# Reviewing a nanobody against a Runella carrier domain

The surface this nanobody covers is mostly helical, with a short stretch of loop at one edge and hydrophobic side chains lying among charged and polar ones. It belongs to a carrier domain-containing protein from an unclassified Runella, and the sequence shown may be just one domain of that protein. Structures and outcomes alike are computer predictions, with no laboratory measurement behind them.

Target sequence: MVFDLVDLRQFMHRRYGIDPAKIHLGSELVADLGLDELDRIELFMYLEQRYEAIFPDESLIRYESILELIIYVVLKKMEEAIPKSPFFMAV

Starting nanobody: QVQLVESGGGLVQAGGSLRLSCAASGFTSNNYAARWYRQAPGKEREWVAAISASGGSTYYADSVKGRFTISRDNAKNTVYLQMNSLKPEDTAVYYCNVPDFDNEEDNGVYWGQGTQVTVSA

This is the structural model for those sequences.
């Protein structure tokens, strides 16, 4: 499984006290889930550690919803699975 | 047994610089995120900066942006805080902190003992 939403719900419940039932694809991190800036930084660091993906500094402003986080992680994992060397691609 | 040891604190004049270090040991891997916090006398502990496990992402509190730089050397299991343009309000005990995201039951976290930074006017 590329992304484990059940795991994310449990982490957010443990760290932020959020009811797991409130955490779904359309949930907005700030507006719906009440995460402040430090909470979102911790969430990004958790996701980076869990999935070995890098969140750029602009991530604090850019990602509004759970779905956007999932899409970002999935895209990064797909990029890692595809060889990107110019020498390989020139063949 | 995880241990975090801060160093590099001291007395410096306003406008000066210091580099703090947080040496980590007892982790089973170099895959840990790290944070710096500080606590001034009579105040609550406040977050200063954070760095991802890879070092690819860094974050800063507004009060230190542009003046402080967090970095890491994973070969040495050490996280750094370069503090430039220091102000008297930066005077605090600085702590490094590693969240234990693998802790399933509670918010697990490791703290160092802290290093004193004093900035004179």
């Amino acid at each position: 499984m590329v992304f484990d939403l059940v795991d994310l719900r449990q982490f957010m419940h443990r760290r932020y006290g959020i009811d797991p039932a409130k955490i779904h694809l359309g949930s907005e991190l700030v507006a719906d889930l009440g995460l402040d800036e430090l909470d979102r930084i911790e969430l990004f660091m958790y996701l980076e550690q869990r999935y070995e993906a890098i969140f750029p500094d602009e991530s604090l402003i850019r990602y509004e919803s759970i779905l956007e986080l999932i899409i970002y992680v999935v895209l990064k994992k797909m990029e890692e699975a595809i060889p990107k060397s110019p020498f390989f691609m020139a063949v | 047994q995880v241990q975090l040891v801060e160093s590099g604190g001291g007395l410096v004049q306003a406008g000066g610089s210091l580099r703090l270090s947080c040496a980590a040991s007892g982790f089973t891997s170099n895959n840990y995120a790290a944070r710096w916090y500080r606590q001034a006398p009579g105040k609550e502990r406040e977050w200063v900066a954070a760095i991802s496990a890879s070092g690819g992402s860094t974050y800063y509190a507004d009060s230190v942006k542009g003046r402080f730089t967090i970095s890491r050397d994973n070969a040495k299991n050490t996280v750094y805080l370069q503090m430039n343009s220091l102000k008297p309000e930066d005077t605090a005990v600085y702590y490094c902190n590693v969240p234990d995201f693998d802790n399933e039951e509670d918010n697990g976290v490791y703290w160092g003992q802290g290093t004193q930074v004093t900035v004179s006017a």

Numbering is sequential along each chain, not by an antibody scheme. In the starting model, CDR1 reaches target Glu42 and Met45, while framework Trp47 rests against target Leu38 and Ile41. CDR2 spans target Ile41 to Asp57, and CDR3 extends toward target Arg14 and Arg15. Every substitution is in the binder, and each candidate is built on and compared with the reference, the best design up to that point.

## p.Asp102Glu

Swapped into the reference, p.Asp102Glu leaves predicted binding about the same. In CDR3, Asp102 only grazes target Gln49, and the longer glutamate only grazes target Arg14. Neither acid forms a salt bridge, which may explain the indifference. Asp102 stays.

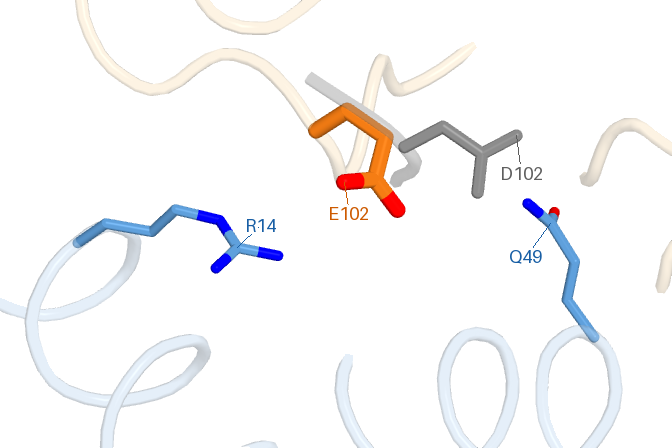
Close-up of p.Asp102Glu with target Arg14 and Gln49, showing the old side chain in gray, the new one in orange and target residues in blue. Only one of the repeated predictions is pictured each time, with dashes for its possible hydrogen bonds; only those that persist from model to model count as bonds in the text.

## p.Ser52His

The p.Ser52His candidate, set against the reference, is a weaker predicted binder. Ser52 in CDR2 hydrogen-bonds to target Glu48, whereas the histidine version cannot be placed reliably on the target. A plausible reading is that the ring is too bulky for a spot that suits a small hydroxyl. Ser52 is kept.

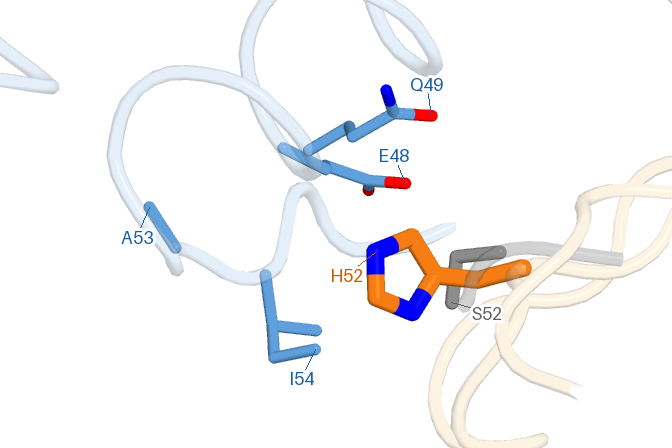
Close-up of p.Ser52His with target Glu48, Gln49, Ala53 and Ile54.

## p.Phe101His and p.Asp106Glu

Once p.Phe101His and p.Asp106Glu are in place, the binder is expected to hold the target more loosely. Both lie in CDR3. Phe101 nestles among target Phe11, Arg15, Glu42, Met45, Tyr46 and Gln49, while Asp106 just brushes target Arg14. The candidate has no dependable modelled position. A polar ring in a largely hydrophobic site is the likelier cause, though the substitutions are not separated. Neither is kept.

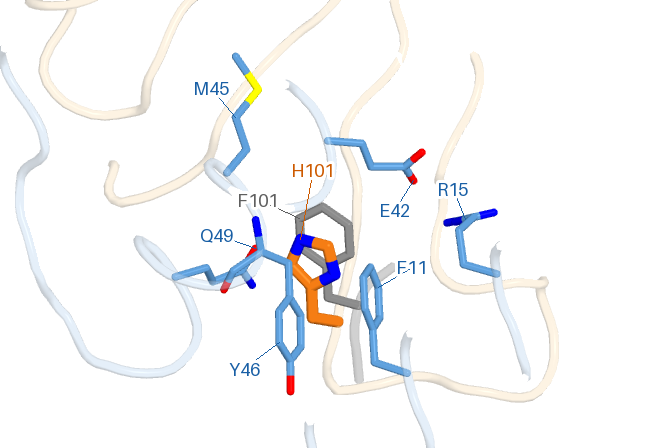
Close-up of p.Phe101His with target Phe11, Met45, Tyr46 and nearby residues.

## p.Pro99Leu

Introduced into the reference, p.Pro99Leu boosts predicted binding. Pro99 in CDR3 hardly reaches target Arg15, but leucine lies against target Glu42.

Elsewhere, binder Asn31 meets target Gln49, Ser54 hydrogen-bonds to target Glu48, and the Asn107 backbone bonds to target Arg15. Binder Arg35 leaves target Met45, and the Phe101 backbone loses its bond to target Arg14. The gain may reflect both added packing and a loop freed from proline's constraint. This candidate becomes the reference.

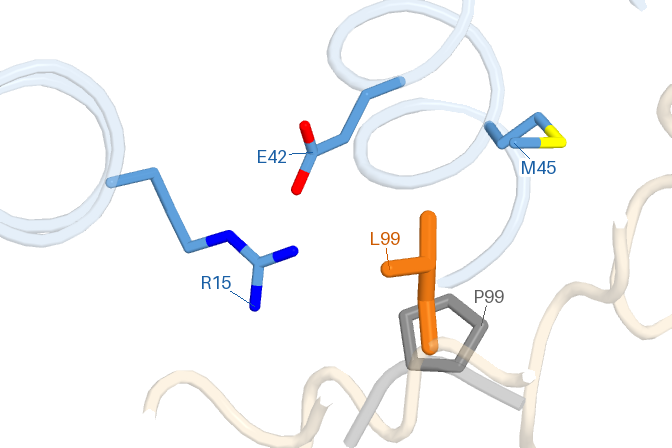
Close-up of p.Pro99Leu with target Arg15, Glu42 and Met45.

## p.Asn31Gln and p.Phe101Leu

The candidate with p.Asn31Gln and p.Phe101Leu is a weaker predicted binder than the reference. In CDR1, Asn31 leans on target Gln49, and Gln31 makes a backbone hydrogen bond there instead. Leu101 retains target Phe11, Met45, Tyr46 and Gln49 and gains a backbone bond to target Arg14, but loses target Glu42. Leucine may fill the site less well than a flat aromatic ring, although Gln31 could also contribute. Both are dropped.

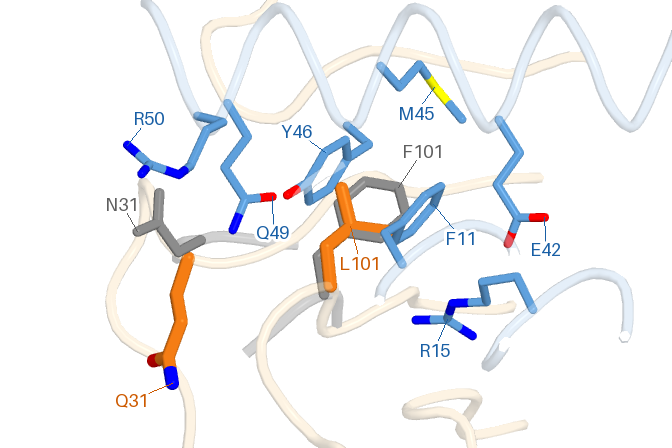
Close-up of p.Phe101Leu and p.Asn31Gln with target Phe11, Glu42, Met45, Tyr46 and Gln49.

## p.Asn31Asp and p.Gly108Ala

With p.Asn31Asp and p.Gly108Ala, the binder is modelled to bind more loosely. Asp31 keeps only a faint contact with target Gln49. In CDR3, Gly108 skims target Arg15, while alanine has no consistent partner.

Binder Tyr59 gains a hydrogen bond to target Glu48, but Ser52 and Ser54 lose theirs, and the Asn107 backbone releases target Arg15. Restricting a flexible glycine might shift the fit, but this pairing cannot establish that. The reference stands.

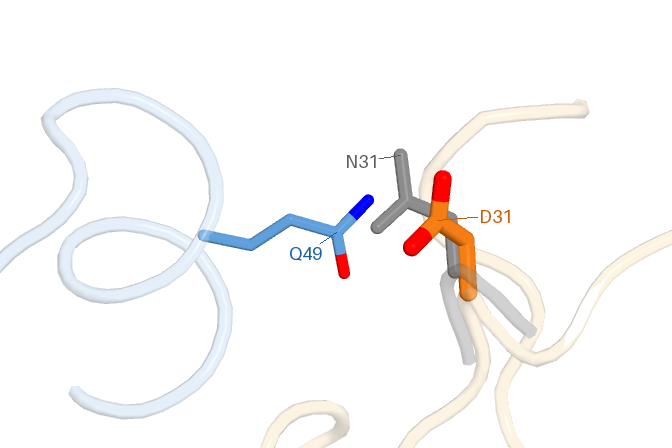
Close-up of p.Asn31Asp with target Gln49.

## p.Gly56Arg

Placed in the reference, p.Gly56Arg has no clear effect on predicted binding. Gly56 in CDR2 sits at the fringe of target Glu48 and Ile54, and arginine lies along that isoleucine without forming a salt bridge. Binder Asn31 gains a hydrogen bond to target Gln49 and Leu99 reaches target Arg15, while Phe101 leaves target Glu42. There appears to be room for a large side chain, but arginine is not carried forward.

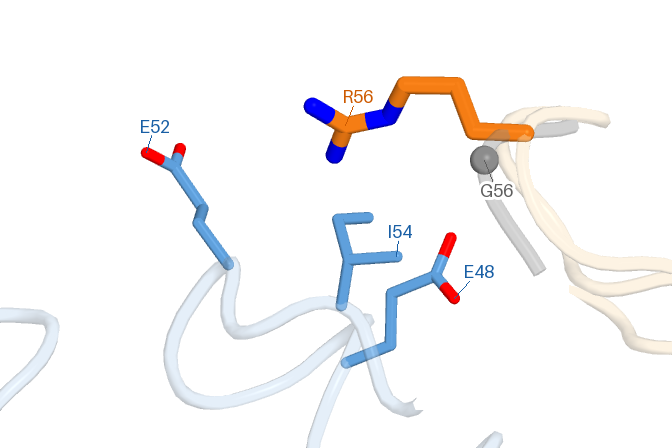
Close-up of p.Gly56Arg with target Glu48, Glu52 and Ile54.

## p.Asn31Asp and p.Ala53Ser

The candidate combining p.Asn31Asp and p.Ala53Ser is a stronger predicted binder than the reference. Asp31 again loosens the contact with target Gln49. In CDR2, Ala53 scarcely reaches that glutamine, whereas serine hydrogen-bonds to it. The hydroxyl is a plausible source of the gain, but Ser53 is never tested alone. Both substitutions enter the reference.

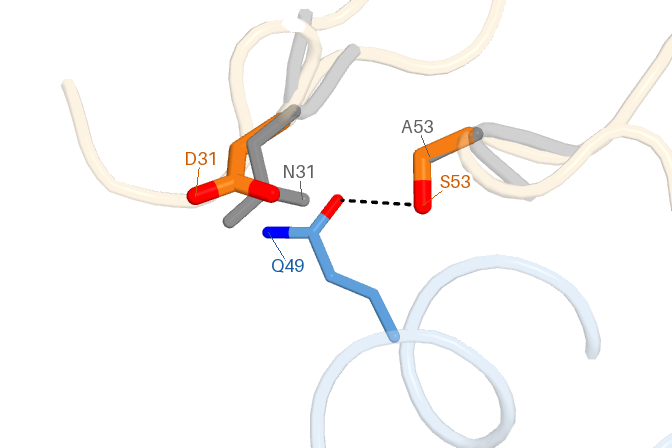
Close-up of p.Asn31Asp and p.Ala53Ser with target Gln49.

## p.Val109Glu

Once p.Val109Glu is made, the binder is expected to bind much as before. Val109 in CDR3 only grazes target Arg15, and glutamate forms a salt bridge with it. Binder Arg35 also pairs with target Glu42, and framework Tyr37 meets target Leu38. These additions bring no clear benefit, perhaps because exposed charges are already well served by water. The reference is unchanged.

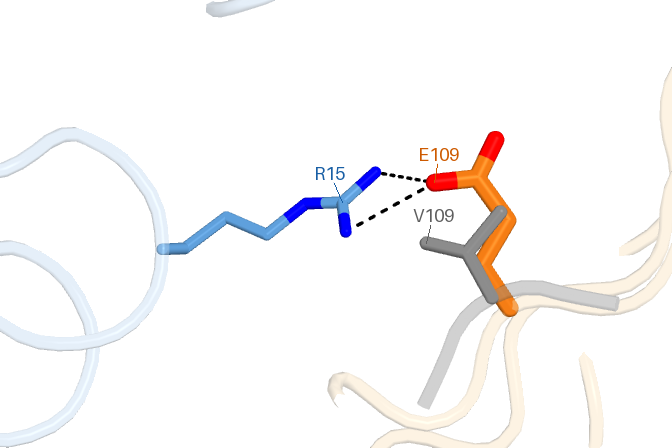
Close-up of p.Val109Glu with target Arg15.

## p.Tyr59Lys and p.Asn107Trp

Swapped in together, p.Tyr59Lys and p.Asn107Trp severely impair predicted binding. Tyr59 in CDR2 covers target Ile41 and Met45 and hydrogen-bonds to the backbone of target Phe55. Asn107 in CDR3 makes a backbone bond to target Arg15. No trustworthy arrangement emerges for the candidate. Lysine lacks tyrosine's broad ring, and tryptophan may crowd CDR3, so either could be responsible. Both are discarded.

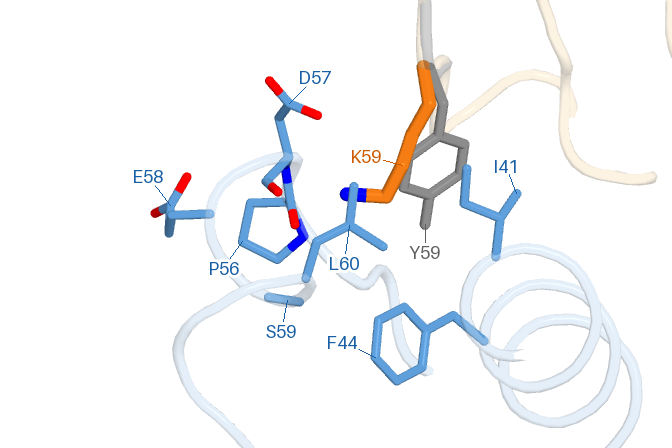
Close-up of p.Tyr59Lys, laid onto the earlier design's pose, with target Ile41, Phe44, Asp57 and nearby residues.

## p.Tyr59Leu and p.Glu104Gln

Set against the reference, the candidate with p.Tyr59Leu and p.Glu104Gln is a far weaker predicted binder. Leucine keeps position 59 hydrophobic but removes the ring and hydroxyl. Glutamine removes the charge from Glu104, a CDR3 residue resting against target Arg14. The placement is again too uncertain to read new contacts. Hydrophobicity alone may be insufficient at 59, though the lost charge could also matter. Neither is retained.

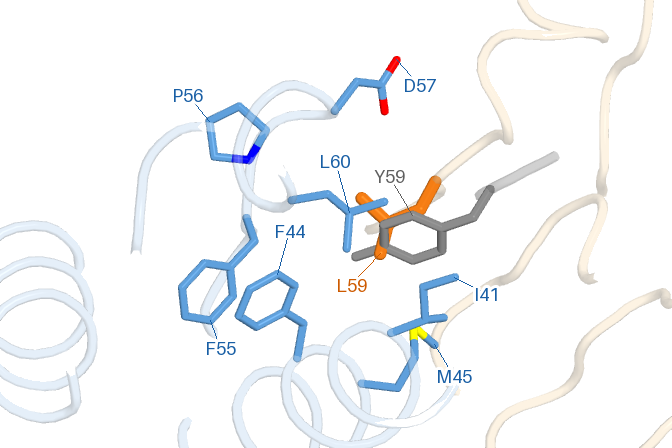
Close-up of p.Tyr59Leu with target Ile41, Phe44, Met45 and Phe55.

## p.Ser54Arg and p.Phe101Ser

With p.Ser54Arg and p.Phe101Ser, the binder is predicted to bind far more loosely. Ser54 in CDR2 hydrogen-bonds to target Glu48, and Phe101 sits against target Phe11, Glu42, Met45 and Tyr46. The candidate finds no convincing position. Serine would leave the phenylalanine's site largely empty, and arginine may be too long to replace the hydroxyl bond despite its complementary charge. The reference stays.

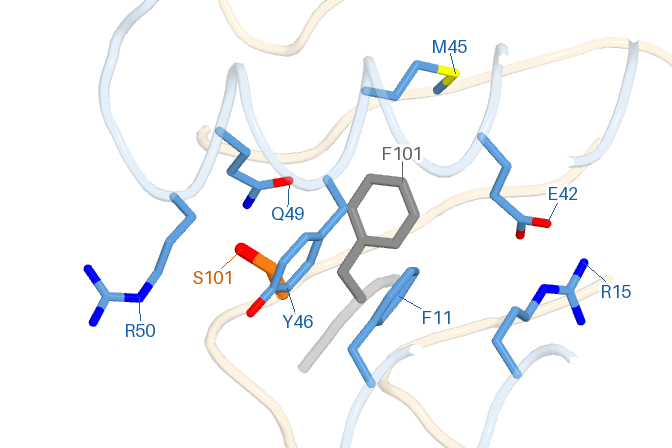
Close-up of p.Phe101Ser with target Phe11, Glu42, Met45, Tyr46 and nearby residues.

## p.Asp31Asn and p.Arg35Lys

Introduced into the reference, p.Asp31Asn and p.Arg35Lys leave predicted binding essentially unchanged. Restored Asn31 strengthens the faint contact with target Gln49 through packing and a hydrogen bond. In CDR1, Arg35 now only skims target Glu42; lysine forms a salt bridge there but also approaches the like charge of target Arg15.

Binder Tyr37 gains target Leu38, and Leu99 moves from target Glu42 to target Phe11 and Arg15. Phe101 loses target Glu42, and Asn107 loses its backbone bond to target Arg15. Gains and losses may cancel, and Asp31 and Arg35 remain.

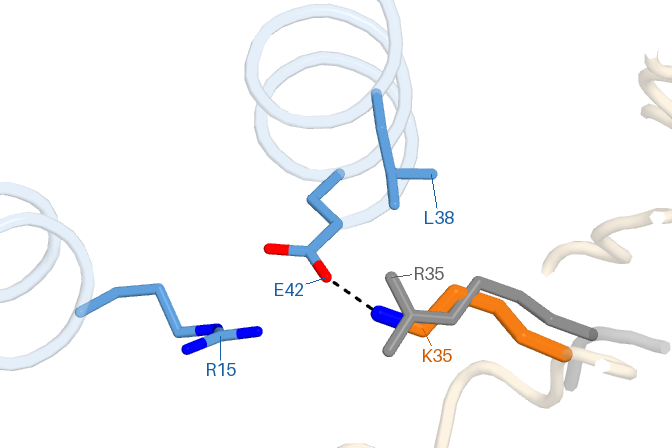
Close-up of p.Arg35Lys with target Arg15, Leu38 and Glu42.

## p.Gly56Ile and p.Val109Glu

The candidate with p.Gly56Ile and p.Val109Glu is a stronger predicted binder than the reference. Isoleucine turns glycine's marginal contact into packing against target Ile54. Glu109 again pairs with target Arg15, while the Asn107 backbone bond to that arginine disappears.

Since p.Val109Glu alone makes no clear difference on this same reference, the gain points to Ile56, by itself or together with Glu109. A nonpolar side chain plausibly suits target Ile54 better than the charged arginine tried earlier. Both substitutions are carried forward.

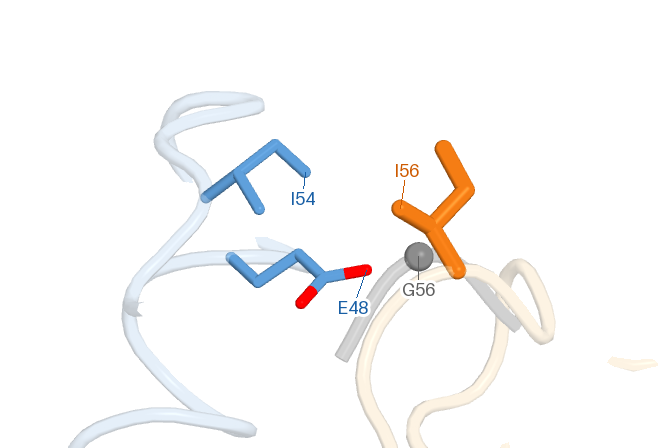
Close-up of p.Gly56Ile with target Glu48 and Ile54.

## p.Ile56Leu

Once p.Ile56Leu is made, the binder is expected to bind about as before. Leucine preserves the contact with target Ile54, although the binder's Phe101 backbone loses the bond to target Arg14 that it has in the current reference. The position seems to reward aliphatic bulk without much regard for branching. Ile56 stays.

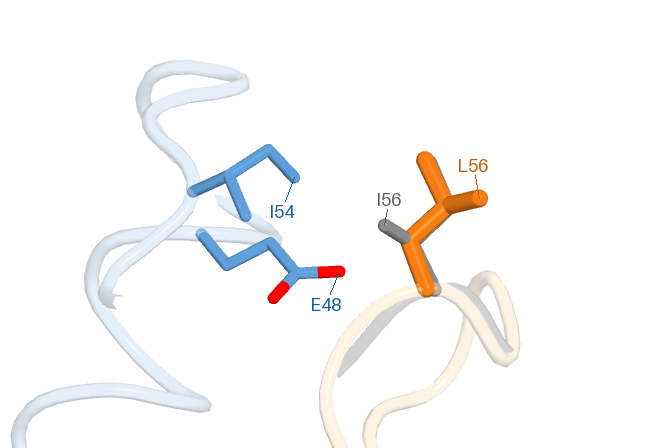
Close-up of p.Ile56Leu with target Glu48 and Ile54.

## p.Ser53Asn and p.Tyr59His

Swapped into the reference, p.Ser53Asn and p.Tyr59His impair predicted binding. Asn53 touches target Gln49 without serine's hydrogen bond. His59 keeps target Ile41 and bonds to target Asp57, but gives up target Met45 and the Phe55 backbone.

Binder Asp31, Phe101 and Asp102 gain contacts with target Gln49. However, Ser52 and Ser54 lose their bonds to target Glu48, and Ser52 leaves target Met45. CDR2 appears less well seated, though either substitution could be the cause. Neither is kept.

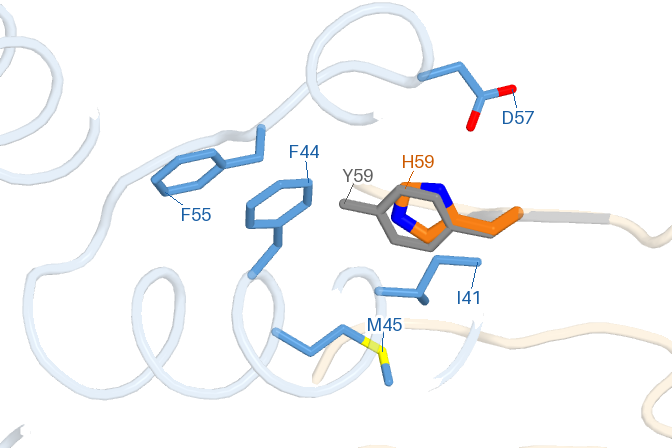
Close-up of p.Tyr59His with target Ile41, Met45, Phe55 and Asp57.

## p.Phe101Asn and p.Glu109Leu

Compared with the reference, the candidate with p.Phe101Asn and p.Glu109Leu is a far weaker predicted binder. It removes the ring lying against target Phe11, Met45 and Tyr46, along with the salt bridge to target Arg15, and no reliable complex results. Valine is tolerated at 109 in earlier designs, so the small, polar Asn101 is the stronger suspect. Both are set aside.

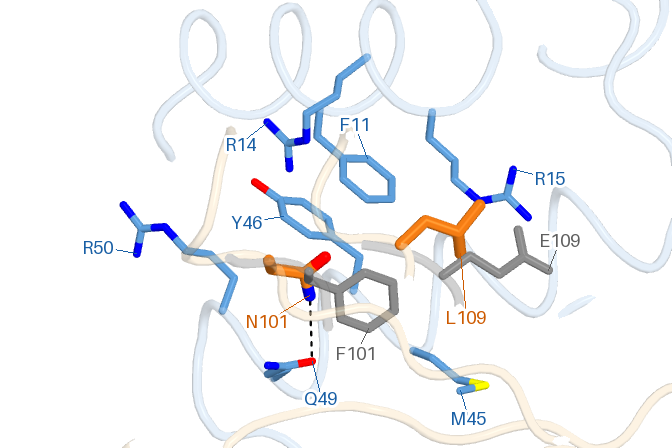
Close-up of p.Phe101Asn and p.Glu109Leu with target Phe11, Arg15, Met45, Tyr46 and nearby residues.

## The resulting design

The best design carries p.Asn31Asp, p.Ala53Ser, p.Gly56Ile, p.Pro99Leu and p.Val109Glu. Its predicted binding is far better than the starting nanobody's, although the modelled interface is only moderately certain.

Final nanobody: QVQLVESGGGLVQAGGSLRLSCAASGFTSNDYAARWYRQAPGKEREWVAAISSSGISTYYADSVKGRFTISRDNAKNTVYLQMNSLKPEDTAVYYCNVLDFDNEEDNGEYWGQGTQVTVSA

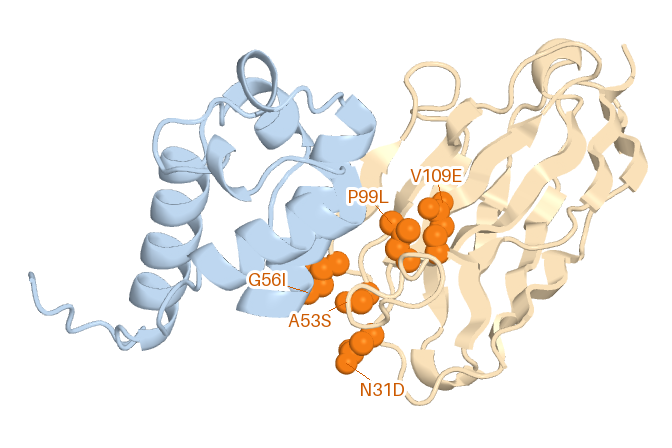
The whole final complex, with the target in pale blue, the binder in pale orange and side chains that differ from the start as orange spheres.

## What this target wants from a binder

The predictions favor aromatic side chains on either side of target Met45. Binder Phe101 covers target Phe11, Met45 and Tyr46, while Tyr59 covers target Ile41 and Met45 and bonds to the target Phe55 backbone. Every candidate replacing either ring fares worse, though each also carries another substitution. Binder Ala33, Ala50, Tyr37 and Trp47 extend this nonpolar contact across target Met45, Leu38 and Ile41.

At the polar edge, the models favor small hydroxyls: binder Ser52, Ser54 and Ser57 for target Glu48, and Ser53 for target Gln49. They also favor Leu99 against target Glu42, and isoleucine or leucine at binder position 56 against target Ile54.

Binder Glu104 and Glu109 complement target Arg14 and Arg15, and framework Lys65 pairs with target Asp57, but adding a salt bridge does not by itself assure a predicted gain. The predictions argue chiefly against replacing either aromatic ring, putting bulkier side chains at binder positions 52 to 54, and making changes that disturb the serine bonds to target Glu48.